# Fitting a Three-Helix Minibinder to a GrpB Family Protein

One arginine gives this binding site its character. It is positively charged, it follows directly after a glutamate, and several binder side chains crowd around it. The target is a GrpB family protein from the saccharomyceta, a large group of fungi, and the sequence shown may be only one domain of it.

Target sequence: MRILIEPHKREWEGQFAKVRGELQQILKGVPILSIEHVGSTSIPGLLAKPVLDIDIVATRDILASARAAMVSAGYTDIGERGVPDRYSFLQPGYDLEGFTGGEGEMGGMRRNTYVILEGSIALKNHRDLKRVLLQHDDLRDEYSEAKKRIAAREVQDGDEYCRGKNEVMLKILQRAGWIEAELDEVRKANE

The binder is a 64-residue minibinder with three helices.

Starting design: MADLTDEELFALLRERRFGGSPEQDYRDAVHLARLLKRRRPDASDAEIARQVASDMRRAAFEGF

Here is the predicted structure of the unmutated complex.
Amino acid sequence: MRILIEPHKREWEGQFAKVRGELQQILKGVPILSIEHVGSTSIPGLLAKPVLDIDIVATRDILASARAAMVSAGYTDIGERGVPDRYSFLQPGYDLEGFTGGEGEMGGMRRNTYVILEGSIALKNHRDLKRVLLQHDDLRDEYSEAKKRIAAREVQDGDEYCRGKNEVMLKILQRAGWIEAELDEVRKANE
Amino acid sequence: MADLTDEELFALLRERRFGGSPEQDYRDAVHLARLLKRRRPDASDAEIARQVASDMRRAAFEGF
């Protein structure tokens, strides 16, 4: 398969805003802390797959309520998937193997949606990667180049694409101030 | 659905580490396997386990 990456599109900001508004209604009455646009599509100047990444930041005492609200709205709760304290949800019209037909009919832009715990390493990862990539043109350009090199090859699946970015991701986290113990946890996830 | 055996799931996950403890990773894998089996009741347990392992490996790098 070929990985499709694109230059940053301003329309992704508007698409995030639309989904955020939908999520605010879904989570009305659940006292979440924030709904954040994360991932490569949130970073001007970074090459990205056209997939939004969205963190719904919650405390542990409301986690069950947030998860139930997402399911009631038609999202599929696929759990932590090996990333502690980050609960993944498939948008309506999607399954684990990819997309049902008619994607434009069932949920708008492709997105990874997370209910993610305040204070978690996963949230720190998402925020620190975004912060560093927004602040440092050199690392942002290096990451885009790594993605281009990987995308120029026909990879077998998304796993190969993700592993190919690992060395630059660790460099970014180091720049964000992650200590070796924290970096080792990321390395273990990639073995 | 018939649950994947512990041995089948463990064998496929053994080649890769994930971010949780072994017990947490197993719980996550069982959750995904049950979801997949509901959607694909004719899929073999081995095929389900491979898809679970692949998905969990990708999850750590989503977004960036």
């Amino acid at each position: 398969m070929r990985i499709l990456i694109e230059p940053h599109k301003r329309e992704w900001e508007g698409q995030f805003a639309k989904v955020r508004g939908e999520l605010q209604q879904i989570l009305k009455g659940v006292p979440i802390l924030s709904i954040e646009h994360v991932g490569s599509t949130s970073i001007p100047g970074l090459l990205a797959k056209p997939v939004l990444d969205i963190d719904i930041v919650a405390t542990r005492d409301i986690l069950a309520s947030a998860r139930a609200a997402m399911v009631s709205a038609g999202y599929t709760d696929i759990g932590e998937r090996g990333v502690p304290d980050r609960y993944s949800f498939l948008q309506p019209g999607y399954d684990l193997e990819g997309f049902t037909g008619g994607e434009g009919e069932m949920g708008g832009m492709r997105r990874n949606t997370y209910v993610i715990l305040e204070g978690s390493i996963a949230l720190k990862n998402h925020r620190d990667l975004k912060r560093v990539l927004l602040q440092h043109d050199d690392l942002r350009d290096e990451y885009s180049e790594a993605k281009k090199r990987i995308a120029a090859r026909e990879v077998q699946d998304g796993d190969e694409y993700c592993r190919g970015k690992n060395e630059v991701m660790l460099k970014i986290l180091q720049r964000a101030g992650w200590i070796e113990a924290e970096l080792d946890e990321v390395r273990k996830a990639n073995e | 659905m018939a649950d994947l055996t512990d041995e089948e799931l463990f064998a496929l996950l053994r080649e890769r580490r994930f971010g949780g403890s072994p017990e947490q990773d197993y719980r996550d894998a069982v959750h995904l396997a049950r979801l997949l089996k509901r959607r694909r009741p004719d899929a073999s347990d081995a095929e389900i386990a491979r898809q679970v392992a692949s998905d969990m490996r990708r999850a750590a790098f989503e977004g960036f």

The arginine is the target's R81. In the starting design, the binder's D55 and E62 form salt bridges with it, while D28, L32, M56 and A59 sit against it. Farther along, the binder's last residue, F64, fills a mostly greasy pocket made by the target's G39, I43, L129, K130, L133 and Y143.

Every structure and every outcome here comes from computation, not from a laboratory measurement. Each step below applies its substitutions to the best design so far.

## Step 1: Q51N + S54N + M56E

All three substitutions, Q51N, S54N and M56E, fall on helix 3. Together they are predicted to be strongly deleterious, so the best design so far stays as it is. In that design, M56 lies against the target's R81, while Q51 only grazes E97 and S54 only grazes D159. The model finds no settled placement for the variant, so no new contacts can be read. On charge alone, a glutamate might seem to suit R81, so the contacts do not explain this result.

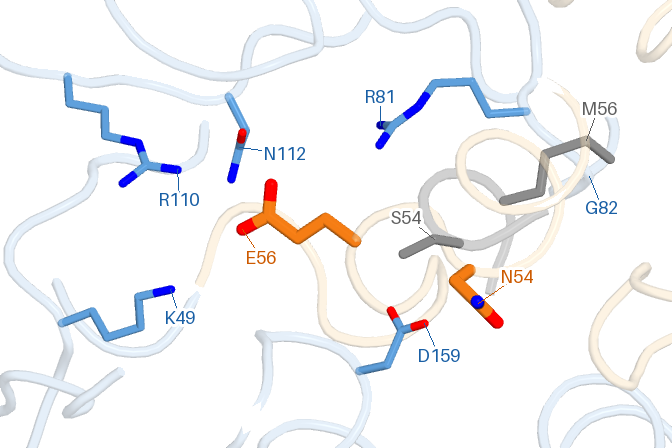
M56E and S54N near the target's R81, R110 and D159, with the variant laid onto the earlier design's pose; the old side chains are gray, the new ones orange and the target's residues blue. Dashes in these pictures mark polar contacts in a single prediction; the text counts only contacts that most of the models share.

## Step 2: E15K + R40S + F64Q

This step joins E15K, in the loop after helix 1, R40S, in the loop after helix 2, and F64Q, at the chain's end. The variant comes out far behind in the prediction, and nothing is carried forward. E15 has only a glancing contact with the target's E191, but R40 forms a salt bridge with E97 and F64 fills the greasy pocket. No reliable pose emerges for the variant. A likely contributor is that glutamine, being polar and not aromatic, is a poor substitute for F64.

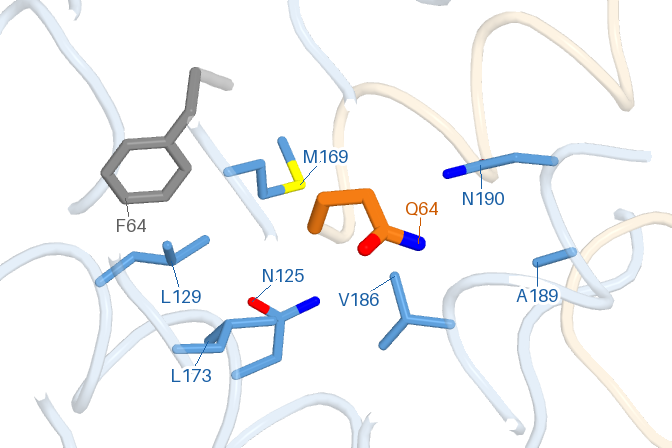
F64Q near the target's L129, M169 and A189, with the variant laid onto the earlier design's pose.

## Step 3: D28E + L32R

D28E and L32R sit one turn apart on helix 2. The pair is far less likely to bind, by the model, and the best design so far is kept. D28 lies beside the target's E80 and R81 and hydrogen-bonds to the backbone of G82, while L32 rests on R81 and L96. The variant's own contacts cannot be read, as its pose is unresolved. One plausible problem is that L32R brings a second positive charge close to R81.

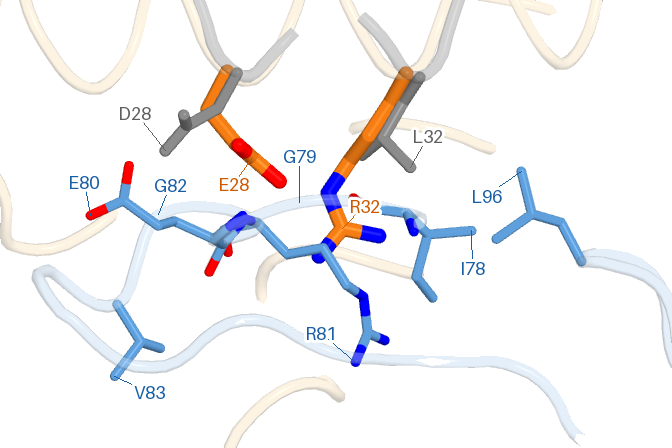
D28E and L32R near the target's E80, R81, G82 and L96, with the variant laid onto the earlier design's pose.

## Step 4: L32F + R39N + F61N

L32F and R39N are on helix 2, and F61N is near the end of helix 3. The trio is predicted to destabilize the complex severely, so it is dropped. L32 covers the target's R81 and L96, R39 grazes Y94 and D95, and F61 lies against C162, N166, M169 and N190. Again the model settles on no pose. The loss may owe something to F61N, which puts a smaller, polar side chain where a large greasy one had been, but the three changes are not separated.

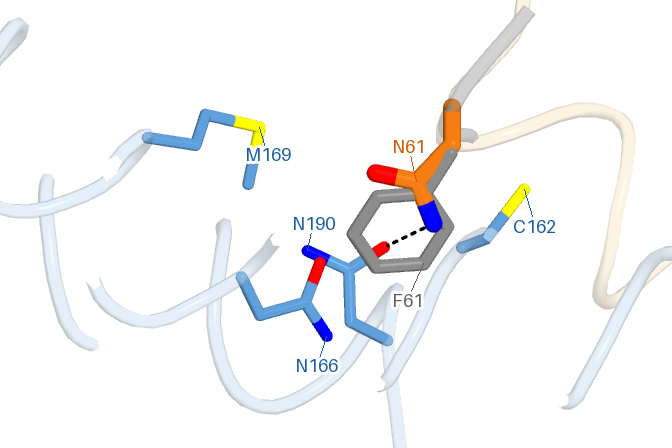
F61N near the target's C162, N166, M169 and N190.

## Step 5: E62Q + F64I

E62Q and F64I alter two of the last three residues. The modelled interface deteriorates sharply, and the best design so far does not change. E62 forms salt bridges with the target's R81 and R86 and a hydrogen bond with Y114; F64 occupies its pocket. The variant has no dependable pose. Isoleucine is greasy but not aromatic, and glutamine has no charge to offer the two arginines, so either substitution could plausibly be at fault.

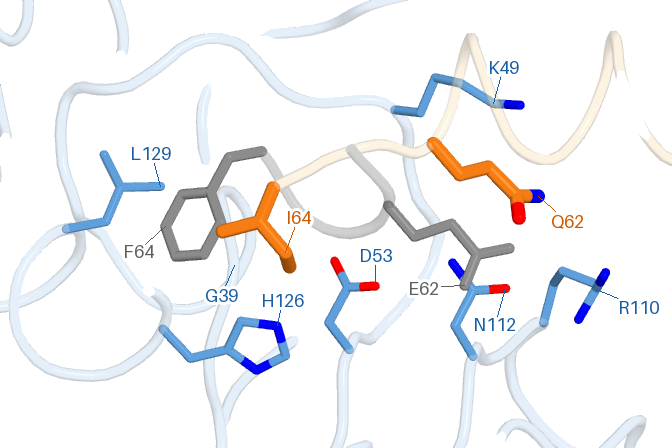
F64I and E62Q near the target's G39, R110, H126 and L129.

## Step 6: Q24R + A60K + F64Y

Here Q24R is on helix 2, A60K on helix 3 and F64Y at the chain's end. The variant comes out ahead in the prediction, and all three substitutions are carried forward. Q24 had no steady contact, whereas R24 forms salt bridges with the target's E80 and D85 and lies against P84. Y64 stays in the pocket, and its side chain gains hydrogen bonds to H126 and to the backbone of G39. K60 makes only glancing contact, as A60 did. The binder also shifts its pose, so credit cannot be divided, though an aromatic ring that also carries a polar group seems well matched to this pocket.

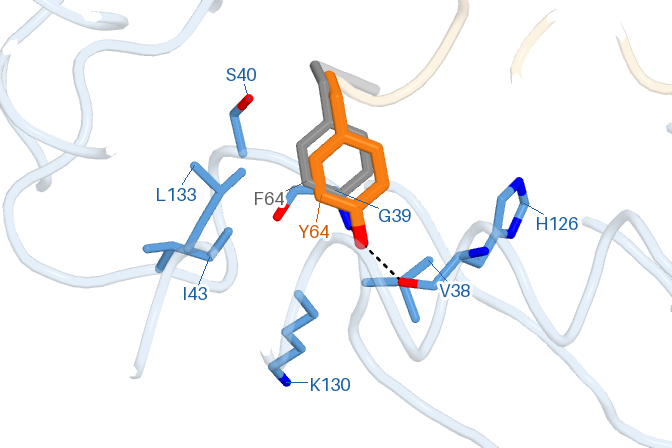
F64Y near the target's G39, I43, H126, K130 and L133.

## Step 7: T5L + R17P + H31Y

T5L is on helix 1, R17P in the loop after it, and H31Y on helix 2. By the model, this combination is more likely to bind, and it becomes the best design so far. Position 5 touches nothing steadily before or after. R17 had no steady contact in the previous best, while P17 rests on the target's E185, V186 and A189. Y31 keeps the hydrogen bond H31 made to the backbone of D77, still covers I78, and adds contact with D77 and G79. The larger tyrosine probably helps by covering more of this strand, but the pose shifts again and no variant isolates it.

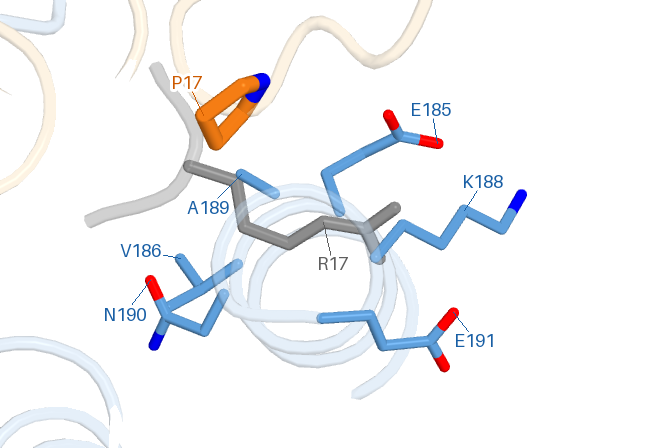
R17P near the target's E185, V186, K188 and A189.

## Step 8: G19F + K37Q

G19F lies in the loop between helices 1 and 2, and K37Q on helix 2. The pair is predicted to be beneficial, and both substitutions are kept. G19 only skims the target's P84 and I121. F19 reaches I121, W178, E182, E185 and V186, although P17 gives up its contacts with E185 and V186. K37 has no steady contact, and neither does Q37. That makes G19F the likelier source of the gain, presumably because a large aromatic side chain covers surface that glycine cannot, but the two are not tested apart.

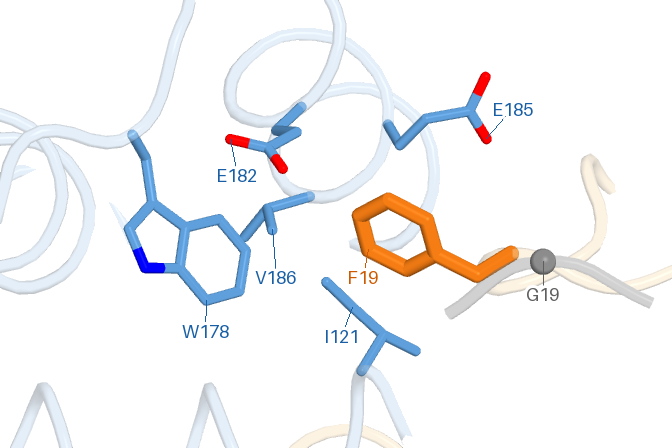
G19F near the target's I121, W178, E182, E185 and V186.

## Step 9: L4Y + D28S

L4Y is on helix 1 and D28S on helix 2. The variant falls behind in the prediction, so the best design so far stands. Position 4 has no steady contact either way. S28 keeps the hydrogen bond to the backbone of the target's G82 and still touches R81, but leaves E80. Losing D28 removes a like charge beside E80, which might have been expected to help; perhaps the negative charge matters more to nearby R81.

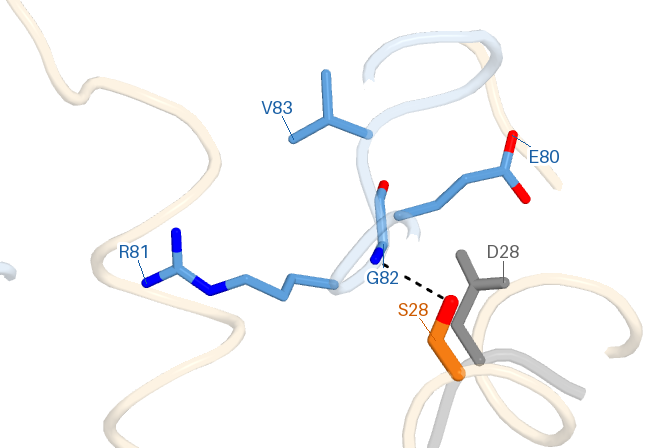
D28S near the target's E80, R81, G82 and V83.

## Step 10: D6E + D25V + D28S

D6E is on helix 1, while D25V and D28S are on helix 2. Together they are less likely to bind, by the model, and are not carried forward. Position 6 stays clear of the target, and position 25 only skims G82 before and after. S28 again keeps its bond to the backbone of G82, this time resting on E80 and leaving R81. F19 also loses W178 and E182. The loss of negative charge near R81 remains a reasonable suspicion, not a proven cause.

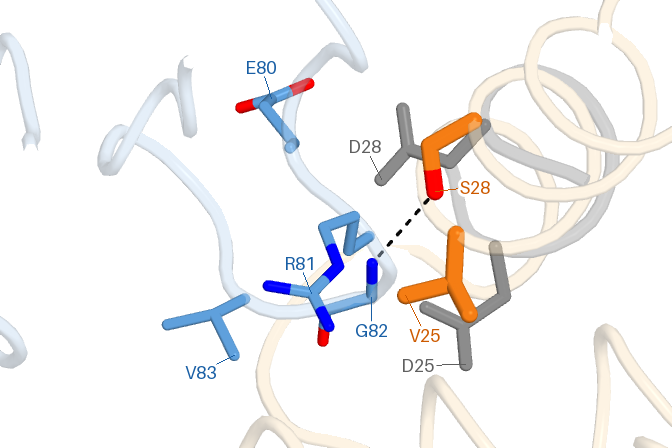
D28S and D25V near the target's E80, R81, G82 and V83.

## Step 11: D55N + R57L

Both substitutions, D55N and R57L, are on helix 3. The modelled interface deteriorates, and the best design so far is retained. D55 forms a salt bridge with the target's R81; N55 has only hydrogen bonds to it, along with a new contact on F99. L57 still rests on D159, as R57 did. Elsewhere, F19 loses I121 and W178. Asparagine carries no charge to pair with R81, which probably counts against it.

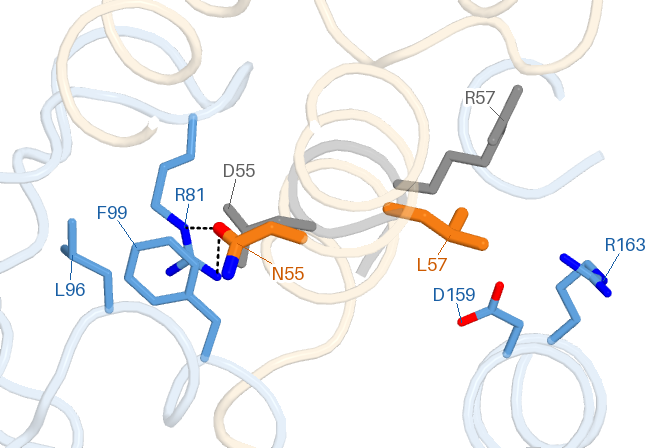
D55N and R57L near the target's R81, L96, F99 and D159.

## Step 12: R24Q + Y64Q

R24Q and Y64Q revisit a helix 2 position and the chain's last residue. The change is predicted to be deleterious, and neither substitution is kept. Q24 retains P84 and a hydrogen bond to the target's E80, but no longer reaches D85. Q64 keeps L129 and picks up N125 and M169, yet loses G39, I43, H126, K130 and L133. Glutamine has no aromatic ring to fill the pocket, a likely part of the loss.

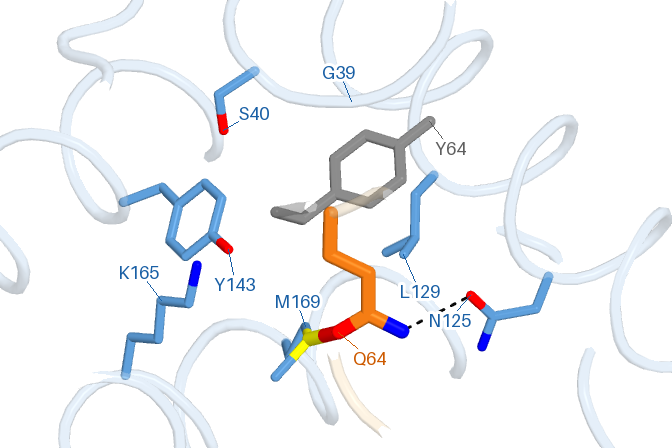
Y64Q near the target's G39, N125, L129, Y143 and M169.

## Step 13: D28S + Q51M + F61G

D28S is on helix 2, with Q51M and F61G on helix 3. The variant is predicted to destabilize the complex, so the best design so far holds. F61 lies against the target's C162, A189 and N190; G61 touches nothing steadily. M51 merely grazes E97, which Q51 had rested on, and S28 leaves E80. Glycine has no side chain to cover the surface F61 occupied, a probable factor among three.

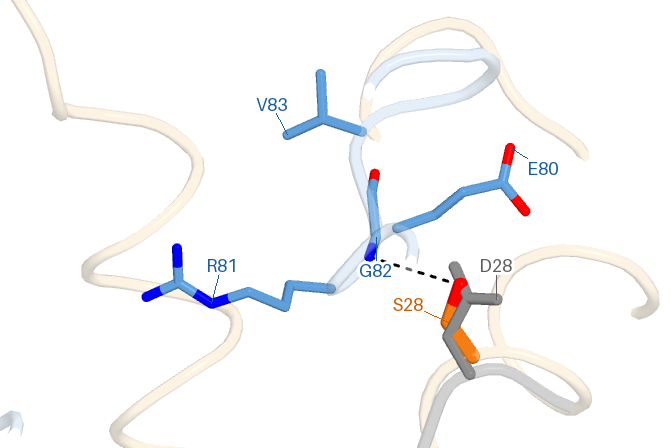
D28S near the target's E80, R81, G82 and V83.

## Step 14: F19L + R39N

F19L is in the first loop and R39N near the end of helix 2. The pair comes out far behind in the prediction and is discarded. L19 keeps E185 but trades I121, W178, E182 and V186 for V83, P84 and A189. N39 loses the hydrogen bond R39 makes with the target's T76. Leucine is smaller and not aromatic, which may suit the surface around W178 less well, though R39N could share the blame.

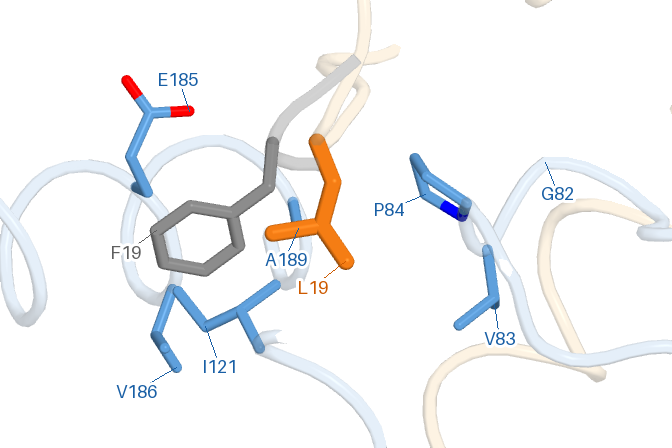
F19L near the target's V83, P84, I121, E185 and V186.

## Step 15: Q51M + A53V + F61G

All three substitutions, Q51M, A53V and F61G, are on helix 3. The combination is less likely to bind, by the model, and the best design so far remains. Position 53 has no steady contact in either version. M51 only skims E97, and G61 again gives up C162, A189 and N190. The missing bulk at position 61 is a plausible cause, but Q51M accompanies it here too.

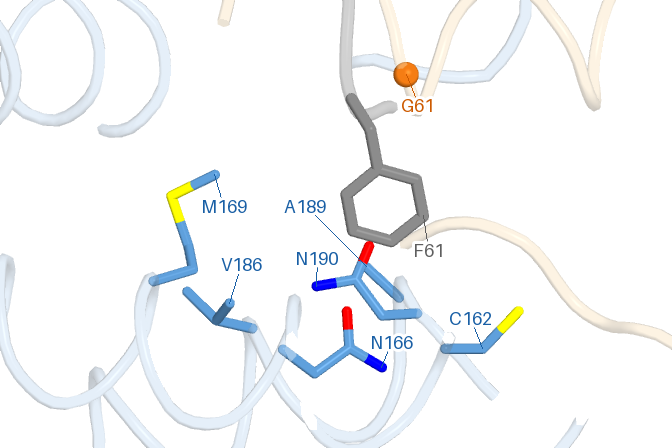
F61G near the target's C162, M169, A189 and N190.

## Step 16: F19Y + R40Y + R58K

F19Y and R40Y are in loops, and R58K is on helix 3. The modelled interface deteriorates badly, so none of the three is kept. Y19 abandons all five of F19's contacts for G82 and A189. Y40 gives up the salt bridge with the target's E97 for contacts with D95 and F99, while K58 takes up a salt bridge with E97 and leaves G158 and D159. With so much rearranged, the contacts do not single out a cause.

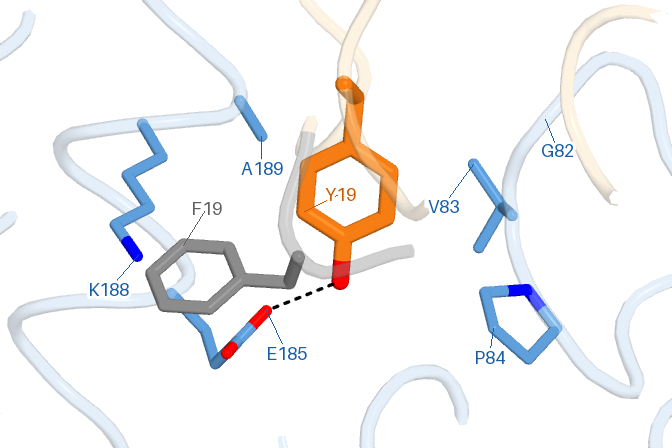
F19Y near the target's G82, P84, E185 and A189, with the old binder laid onto the new pose.

## Step 17: D25V + D28S

D25V and D28S are both on helix 2. They are predicted to be deleterious, and the best design so far is unchanged. Position 25 still only grazes G82. S28 keeps its bond to the backbone of G82 and its contact with E80, but not R81, and L32 leaves R81 as well. Once more, the missing negative charge near R81 may matter.

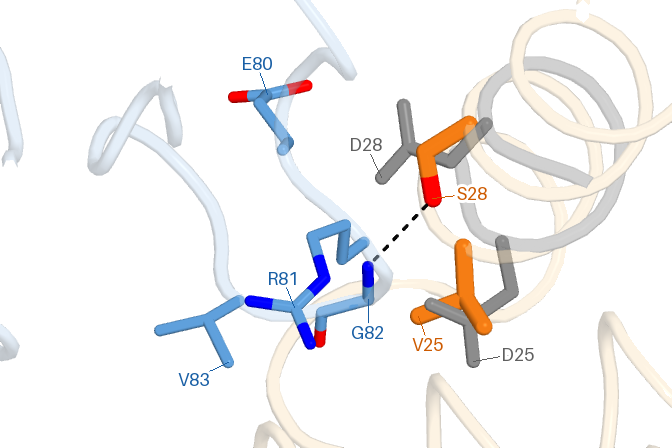
D28S and D25V near the target's E80, R81, G82 and V83.

## The final design

The overall best is the design from step 8. It is predicted to bind far better than the starting design.

Final design: MADLLDEELFALLRERPFFGSPERDYRDAVYLARLLQRRRPDASDAEIARQVASDMRRAKFEGY

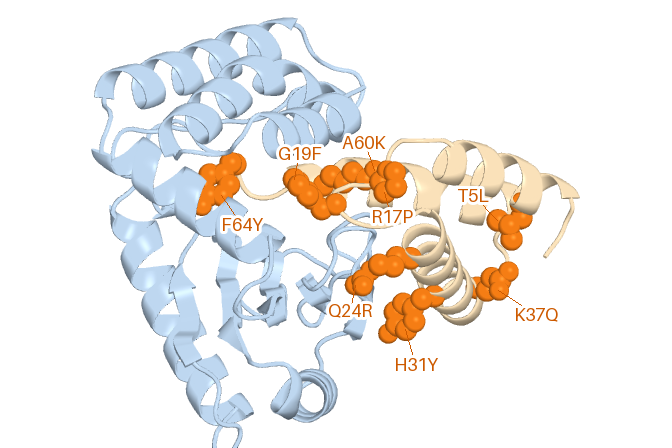
The whole final complex, with the target in pale blue, the binder in pale orange and the side chains that differ from the start as orange spheres.

## What this target wants from a binder

The predictions favor an aromatic residue at the chain's end. Tyrosine at position 64 suits the pocket around G39, I43, H126 and L133, while glutamine and isoleucine appear only in losing combinations. They also favor phenylalanine at position 19, against I121 and W178, and at position 61, against C162 and N190. Leucine or tyrosine at 19, and asparagine or glycine at 61, are best avoided, although each was tried only alongside other changes.

Around R81, the predictions favor negative charge: aspartate at 28 and 55, and glutamate at 62. Serine at 28 loses in every combination tried, even though it relieves a like charge beside E80, and glutamate there fares no better in its single trial. Charge is not a complete guide, however, since M56E also fails in company, so methionine is the safer choice at 56.

Arginine at 24 suits the acidic E80 and D85, and tyrosine at 31 suits the strand at D77 to G79, though both arrived with other substitutions. Keeping leucine at 32 and arginine at 39 and 40 is also the cautious choice. Positions 4, 5, 6, 37 and 53 make no steady contact, so they offer little direct hold on the target.